# A two-helix minibinder on the Stage 0 sporulation protein A homolog: reading the interface residue by residue

The residue to look at first is a lysine. It stands on a target helix amid leucines, prolines, valines and isoleucines, so a binder has to cover a greasy surface and also deal with a positive charge. The target is the Stage 0 sporulation protein A homolog from Eubacteriales, whose family is best known for switching on spore formation. Every structure and every outcome below is computed by a prediction model; nothing has been measured at the bench.

Target sequence: MEKKLILLVDDDLPYLKMIRGSLVRKYRVIPAVSGAHAVSIATVVKPDLILLDYLMPEMDGSQVLRELRKHEETADIPVMFLTGKNDAPSVHKVMEDHPAGYILKSMKIQEIMSIVDRQMGYVEYENDPDFQRD

Starting binder, 67 residues: SSEELRKVEKEIDILKEIIEIFEEEIRGYRRKGTEESMRQARELQEVVDDLEEILEEKERERRRLLQ

The predicted pose of the binder on its target:
């Protein structure tokens, strides 16, 4: 089975590179540098998960999610928001769009990876005798 | 300033890496050779073209900071 595909959306290029570097160990990861690119790319590659920065210029995460839901081919793709301490107004605000969840950018990379793994269905392997070597 | 220059140069390098990622995806679609995969390649090429414009703007900014 081919690796699951993540579309990682953030206009902060250093952050994009850092997070992608960790995710590519387990997943195919395609970056998007803007909300408009995210929508265009998602319709083409049909990712299994979108990690979506909440605050971006011109087309923010809320607008991207709403646009994705307008199209049958992308409407059901799970979306998790990436939020910074100073980026999003509040958890209540980001959850009004009913994302699959959210990730704080301040989390340690291992915690971010654990959240992504759970969303992608890898939770069960944590009870496997071999998981701590993987 | 030299801090501004370093930031722009890092962004240029990262944009080049991102473009390479899309070029590999496009090559994958082209290898399939179906009408649909060729359409997918063309759509991703539009993203690359936009990224190349962004890269060109950053290259111009870098040149301004060097003088």
């Amino acid at each position: 089975m081919e690796k699951k595909l993540i579309l990682l959306v953030d206009d902060d290029l250093p952050y994009l590179k850092m997070i992608r570097g960790s995710l590519v160990r387990k997943y195919r990861v395609i970056p998007a540098v803007s909300g408009a690119h995210a929508v265009s790319i998602a319709t083409v590659v049909k990712p299994d998960l979108i990690l979506l920065d909440y605050l971006m210029p011109e087309m923010d995460g809320s607008q991207v999610l709403r646009e994705l839901r307008k199209h049958e081919e992308t409407a059901d793709i799970p979306v998790m928001f990436l939020t910074g301490k100073n980026d999003a107004p509040s958890v209540h605000k980001v959850m009004e769009d009913h994302p699959a969840g959210y990730i704080l950018k301040s989390m340690k990379i291992q915690e971010i990876m654990s959240i992504v793994d759970r969303q992608m269905g890898y939770v069960e392997y944590e009870n496997d005798p071999d998981f701590q070597r993987d | 300033s030299s801090e501004e220059l370093r930031k722009v140069e890092k962004e240029i390098d990262i944009l080049k890496e991102i473009i390479e990622i899309f070029e590999e995806e496009i090559r994958g679609y082209r290898r399939k050779g179906t009408e649909e995969s060729m359409r997918q390649a063309r759509e991703l090429q539009e993203v690359v073209d936009d990224l190349e414009e962004i890269l060109e703007e950053k290259e111009r900014e870098r040149r301004r900071l060097l003088q």

## The site and the starting design

The lysine is target Lys17. Around it lie Leu13, Pro14 and Arg20 on the same face, then the strand residues Arg28, Ile30 and Pro31, the loop residue Val33, and a second helical patch made of His37, Ser40, Ile41, Thr43 and Val44.

The binder meets this with two helices. On helix 1, Lys10, Glu11, Ile14 and Leu15 cover the Leu13/Pro14 end, Glu17 forms a salt bridge with target Lys17, and Ile18, Ile21 and Phe22 lie against Pro31 and its neighbors. Glu25 pairs with target Arg28. On helix 2, Gln40, Glu43 and Leu44 meet target Val44, while Val47 and Leu51 reach His37, Ile41 and Val33. Each trial below edits the working design, meaning the best one so far.

## The middle of helix 1 and the start of helix 2

Trial 1 combines E17L and I18R, neighbors on helix 1. The complex between the target and this double variant is predicted to bind far less tightly than the starting design, which stays in place. Before the edits, Glu17 pairs with target Lys17 and Ile18 rests on target Pro31. Afterwards the model finds no placement it can trust, so there are no new contacts to read. A likely reason is that one edit removes the charge facing Lys17 while the other puts a charge against a greasy surface.

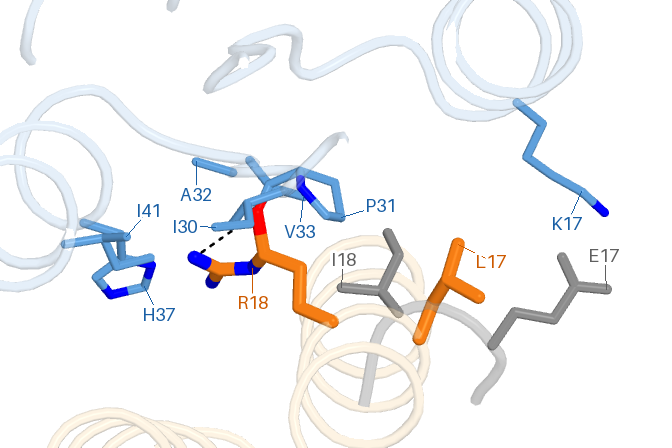
Close-up of E17L and I18R, with the old side chains gray, the new ones orange, and target residues including Lys17, Pro31 and Val33 blue. Dashes in these pictures mark polar contacts in a single prediction; the text goes by what most predictions agree on, which may be fewer bonds.

Trial 2 combines E25Q on helix 1 with Q40I on helix 2. The pair is likely a setback, by a plain margin, and is not kept. Glu25 starts out in a salt bridge with target Arg28 and also touches Ile30; Gln40 hydrogen-bonds to the backbone of target Val44. The variant's pose is too uncertain to show what replaces these. Glutamine has no charge to offer Arg28 and isoleucine's side chain cannot hydrogen-bond, so both losses may count, but the trial cannot separate them.

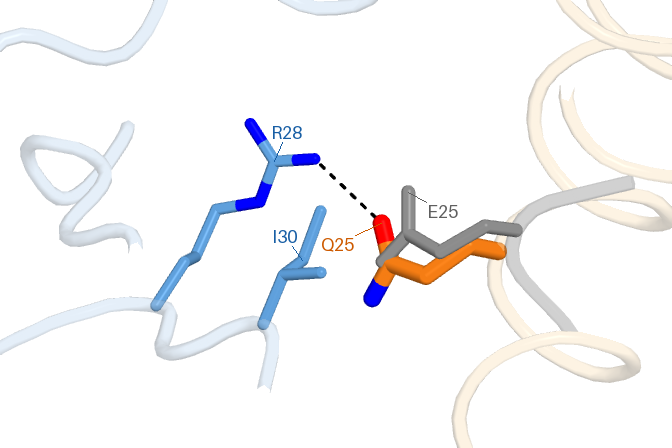
Close-up of E25Q, with target residues Arg28 and Ile30.

Trial 3 combines I18V with Q40R. Where these edits are made, the binder's predicted affinity slips a long way, and the working design is unchanged. Ile18 had been packed on target Pro31, and Gln40 bonded to Val44's backbone. Again no dependable pose emerges. Valine is greasy but smaller than isoleucine, and arginine brings a charge where a neutral side chain sat; either could contribute.

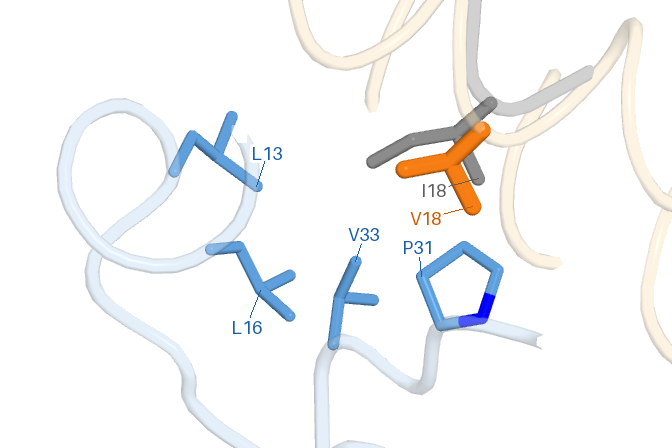
Close-up of I18V, laid onto the earlier design's pose, with target residues Leu13, Leu16, Pro31 and Val33.

Trial 4 combines I18T with E43L. If we introduce both, what we should see is much looser predicted binding, so neither is carried forward. Ile18 loses its known place on target Pro31, and Glu43 its place beside target Val44, with no reliable new arrangement to compare. Threonine is smaller and more polar than isoleucine, which plausibly suits Pro31 less well. The share owed to E43L is unknown.

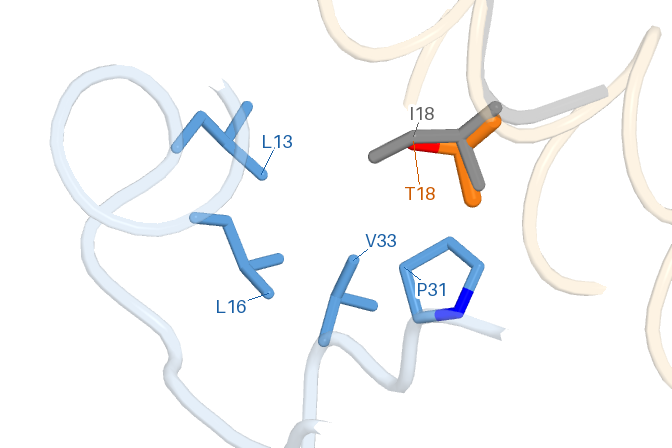
Close-up of I18T, laid onto the earlier design's pose, with target residues Leu13, Leu16, Pro31 and Val33.

## Between Pro31, Ile41 and the Val33 loop

Trial 5 combines F22H on helix 1 with I54M on helix 2. The complex with this variant is predicted to bind far more tightly than the working design, and it becomes the new one. Phe22 had packed on target Ile30, Pro31 and Ile41. His22 keeps Ile41 and adds a hydrogen bond to the backbone of Pro31. Residue 54, which had only grazed target Val33 as isoleucine, packs against it as methionine. Elsewhere, binder Tyr29 takes over the contact with target Val44 that binder Leu44 gives up. Histidine can be both ring and hydrogen-bonding partner, which may suit this spot, though the two edits share the credit.

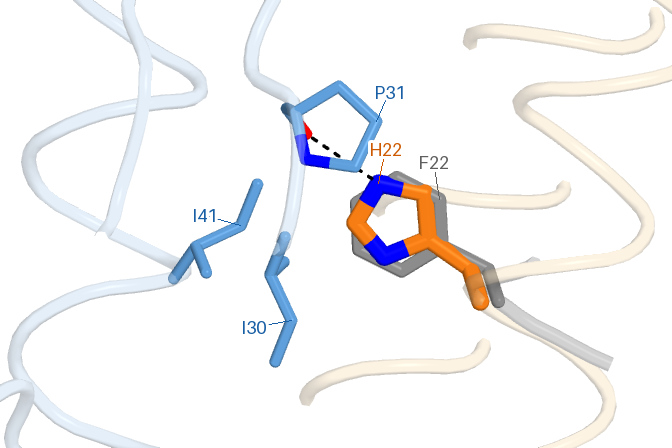
Close-up of F22H, with target residues Ile30, Pro31 and Ile41.

Trial 6 combines I14G on helix 1 with M54L on helix 2. This is likely a large setback, and the working design stands. Ile14 had covered target Leu13, Pro14 and Lys17; Gly14 merely brushes Leu13. Leu54 has no lasting contact with the target, where Met54 had held Val33. Lys10 also lets go of Pro14, while Glu17 adds packing on Lys17. Glycine has no side chain to fill the space, a probable part of the loss.

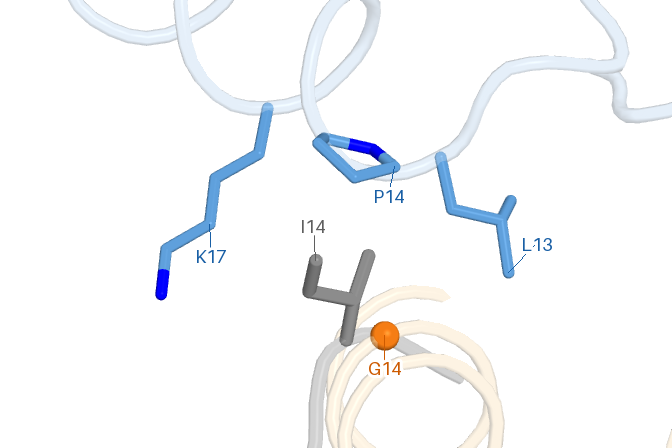
Close-up of I14G, with target residues Leu13, Pro14 and Lys17.

## Along helix 1, from Leu13 to Lys17

Trial 7 combines E17P on helix 1 with L51I on helix 2. Where these are made, predicted affinity slips badly, and both are dropped. The old contacts are Glu17's salt bridge with target Lys17 and Leu51's packing on target Val33 and His37; the new ones cannot be read with any confidence. Proline removes the charge and also tends to disrupt a helix. Whether L51I matters is left open.

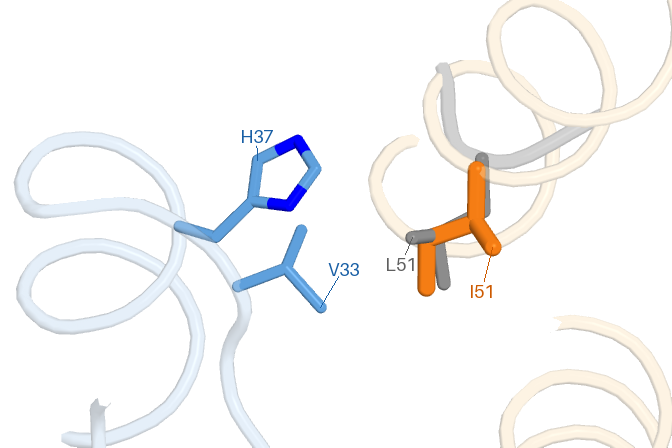
Close-up of L51I, laid onto the earlier design's pose, with target residues Val33 and His37.

Trial 8 makes one edit, E11P, near the beginning of helix 1. If we introduce it, what we should see is steady predicted binding, about level with the working design, which is retained. Glu11 had packed on target Leu13, and Pro11 scarcely meets it. Ile14 and Leu15 also cover Leu13, which may be why so little changes.

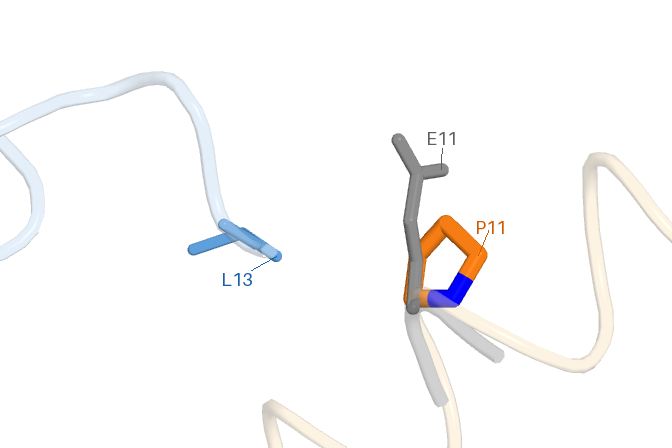
Close-up of E11P, with target residue Leu13.

## Histidine 22 and its neighbors

Trial 9 combines H22N on helix 1 with D50E on helix 2. The complex with this variant is predicted to bind far less tightly than the working design, so His22 and Asp50 remain. Asn22 loses the hydrogen bond to Pro31's backbone and only skims Ile30, Pro31 and Ile41. Glu50 still packs on target His37 and now hydrogen-bonds to it, while Ile18 gains Val33 and Tyr29 gains Val45. Those gains evidently don't make up the difference. Asparagine is polar but lacks a ring, a plausible weakness beside Ile41.

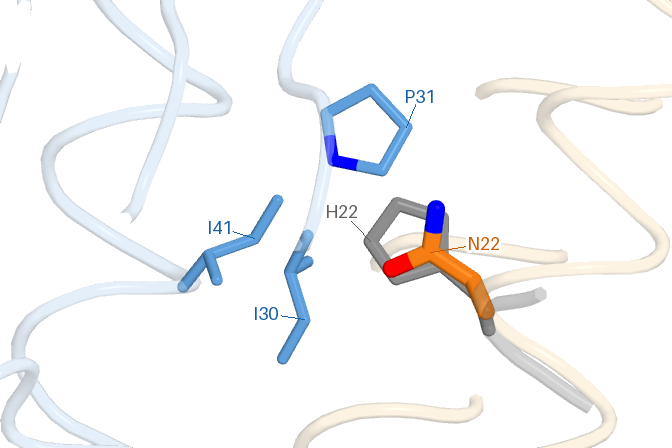
Close-up of H22N, with target residues Ile30, Pro31 and Ile41.

Trial 10 returns to E17P, this time alone. It is likely a setback, again a large one, and is not adopted. The salt bridge with target Lys17 is the contact at stake, and the variant gives no trustworthy pose. With no partner to share the blame, this loss belongs to the proline, though missing charge and a disturbed helix remain entangled.

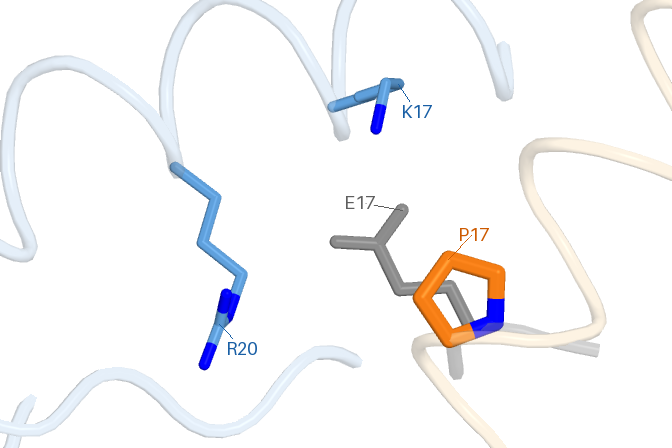
Close-up of E17P, laid onto the earlier design's pose, with target residues Lys17 and Arg20.

Trial 11 makes I21N, one helical turn further on. Where it is made, this binder's predicted affinity drops steeply, and Ile21 stays. Ile21 packs on target Arg20 and Pro31; what Asn21 does there is not resolved. A polar side chain probably gives up greasy contact that Pro31 favors.

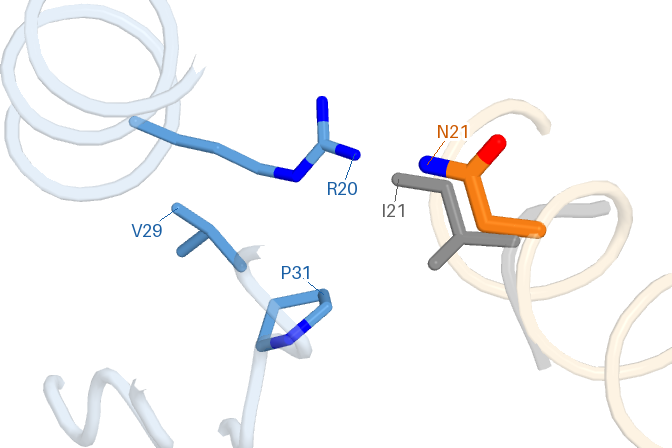
Close-up of I21N, laid onto the earlier design's pose, with target residues Arg20, Val29 and Pro31.

Trial 12 makes I14V. If we introduce it, what we should see is far looser predicted binding, and the working design keeps its isoleucine. Val14 still packs on target Leu13 and Lys17 but no longer on Pro14. Valine is the smaller side chain, so lost coverage is a reasonable inference, even if the drop looks large for one contact.

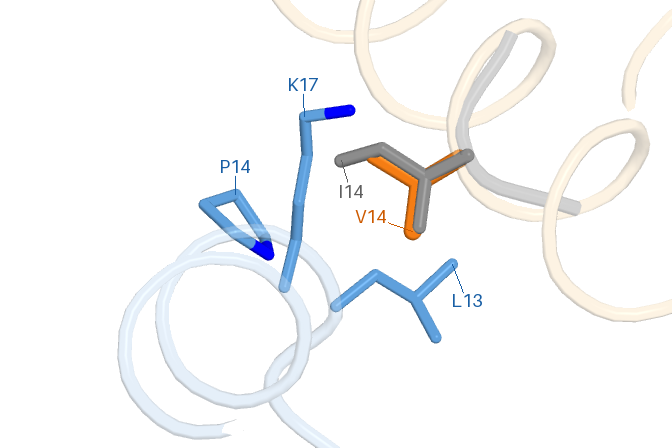
Close-up of I14V, with target residues Leu13, Pro14 and Lys17.

## The Val44 patch

Trial 13 makes Y29L, near the end of helix 1. The complex with this variant is predicted to bind far less tightly than the working design, so Tyr29 is kept. Tyr29 packs on target Val44; Leu29 hardly reaches it. Binder Leu44 picks up both Ile41 and Val44, yet that doesn't rescue the prediction. The larger aromatic side chain seems to be worth more here.

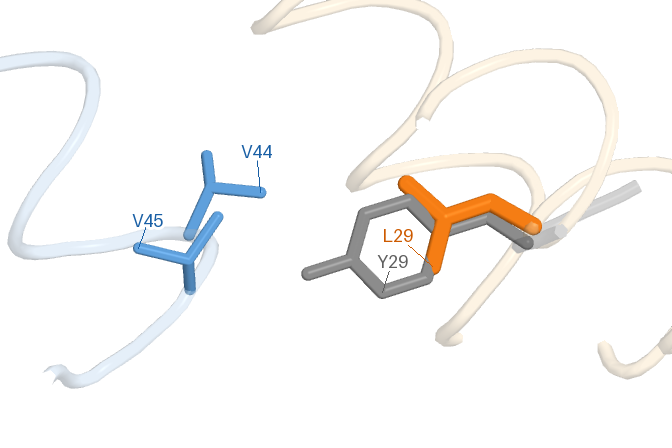
Close-up of Y29L, with target residues Val44 and Val45.

Trial 14 combines E17Q and E25M, both on helix 1. The pair is likely a severe setback and goes no further. Two salt bridges are at stake, Glu17 with target Lys17 and Glu25 with target Arg28, and no clear pose shows what follows. Neither new side chain carries a negative charge, which probably matters, though not in known proportions.

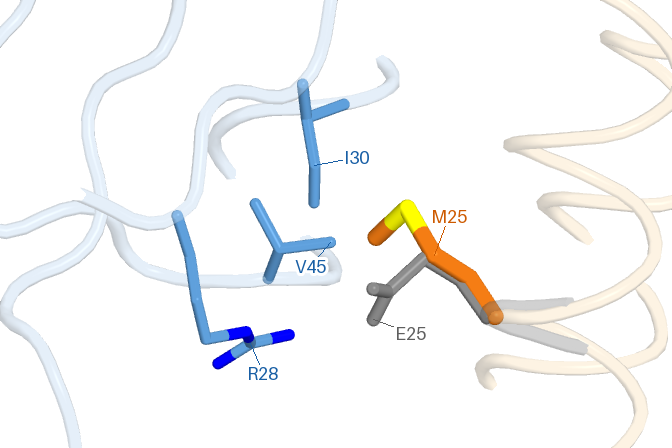
Close-up of E25M, laid onto the earlier design's pose, with target residues Arg28, Ile30 and Val45.

Trial 15 makes E43Q on helix 2. Where it is made, this binder's predicted affinity climbs by a plain margin, and Gln43 joins the working design. Glu43 had only packed on target Val44. Gln43 keeps that and adds hydrogen bonds to target Ser40, both backbone and side chain, and to target Thr43. Binder Leu44 now packs on Ile41 and Val44 too. A neutral, polar side chain appears to fit this mixed patch well.

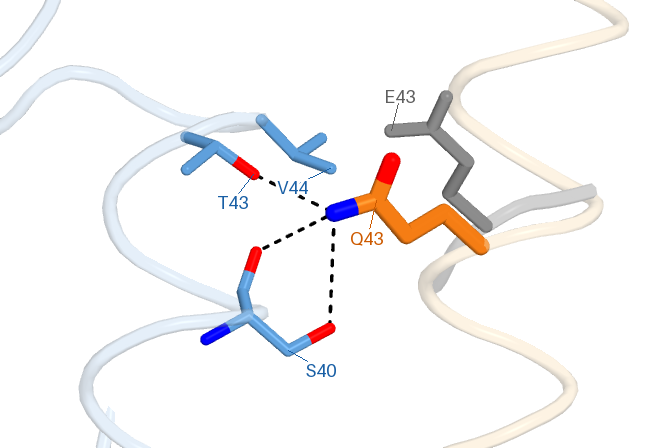
Close-up of E43Q, with target residues Ser40, Thr43 and Val44.

Trial 16 combines H22F with M54I, restoring the starting residues at both positions. If we introduce them, what we should see is much looser predicted binding, so His22 and Met54 stay. Phe22 regains Ile30 and Pro31 alongside Ile41, but the hydrogen bond to Pro31's backbone goes. Ile54 hardly meets Val33, and Gln43 loses its hydrogen bonds to Ser40 and Thr43. More greasy contact at residue 22 is evidently not enough, though the pair is again untested apart.

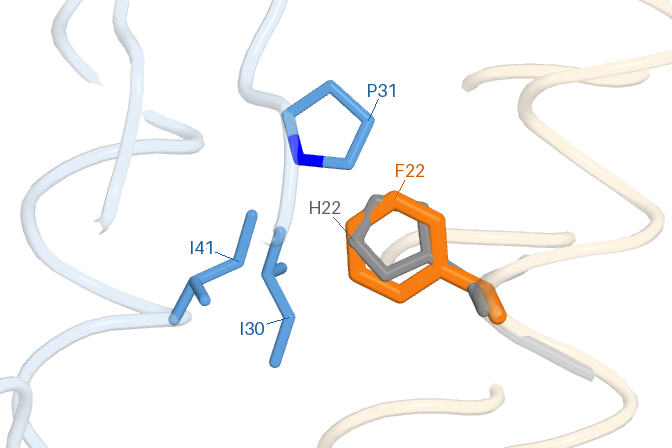
Close-up of H22F, with target residues Ile30, Pro31 and Ile41.

## Outside the contact surface, and back to His37

Trial 17 combines E46R and E53R on helix 2. The complex with this variant is predicted to bind more tightly than the working design, by a plain margin, and both arginines are carried forward. Neither position has a steady contact with the target before or after. Two negative charges become positive, but the contacts don't explain the gain.

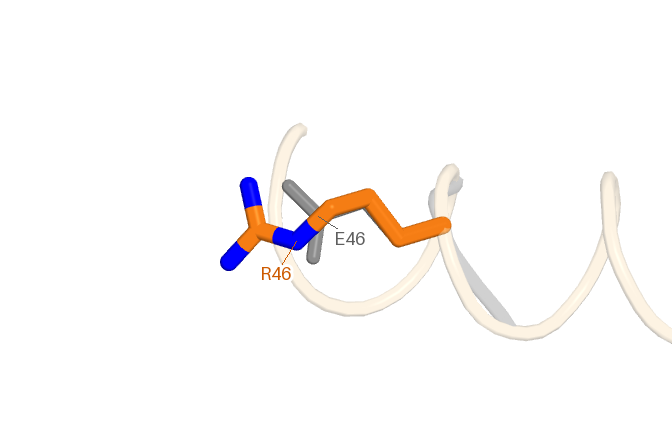
Close-up of E46R, with no target residue close enough to be drawn.

Trial 18 makes V47S on helix 2. It is likely a setback, and a large one, so Val47 remains. Val47 packs on target His37 and Ile41; Ser47 has no reliably predicted position. Serine is smaller and more polar, a probable mismatch for Ile41.

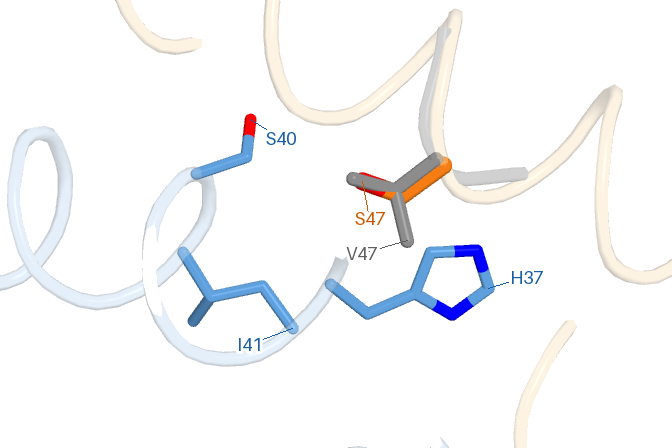
Close-up of V47S, laid onto the earlier design's pose, with target residues His37, Ser40 and Ile41.

The overall best is therefore the design from trial 17, carrying F22H, E43Q, E46R, E53R and I54M. It is predicted to bind far more tightly than the start.

Final binder: SSEELRKVEKEIDILKEIIEIHEEEIRGYRRKGTEESMRQARQLQRVVDDLERMLEEKERERRRLLQ

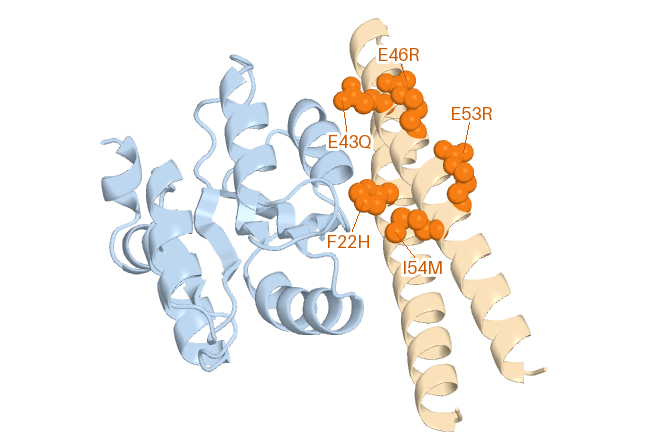
The whole final complex, with the target pale blue, the binder pale orange, and the side chains that differ from the start as orange spheres.

## What this target wants from a binder

The predictions favor a greasy spine on helix 1. Ile14 and Ile21 have the clearest support, since single edits there cost a lot: keep full-sized greasy side chains facing Leu13, Pro14 and Pro31, and avoid trimming them or making them polar. Ile18 looks similar, but each of its edits came with another. Tyr29 should stay aromatic against Val44, and Val47 should stay greasy against His37 and Ile41.

Charge belongs opposite the target's basic residues. Keep Glu17 facing Lys17, and above all avoid proline there. Glu25 facing Arg28 is probably worth keeping too, though it was never edited alone.

Some places want polarity within the greasy surface. Glutamine at 43 is favored beside Ser40 and Thr43. Histidine at 22 with methionine at 54 is favored as a pair, serving Pro31's backbone, Ile41 and Val33. Gln40 is best left alone, with the caution that both of its replacements had company.

Position 11 tolerates change, even to proline. Arginines at 46 and 53 help in the predictions for reasons the contacts don't show, and the separate effects of changing Asp50 or Leu51 remain unknown.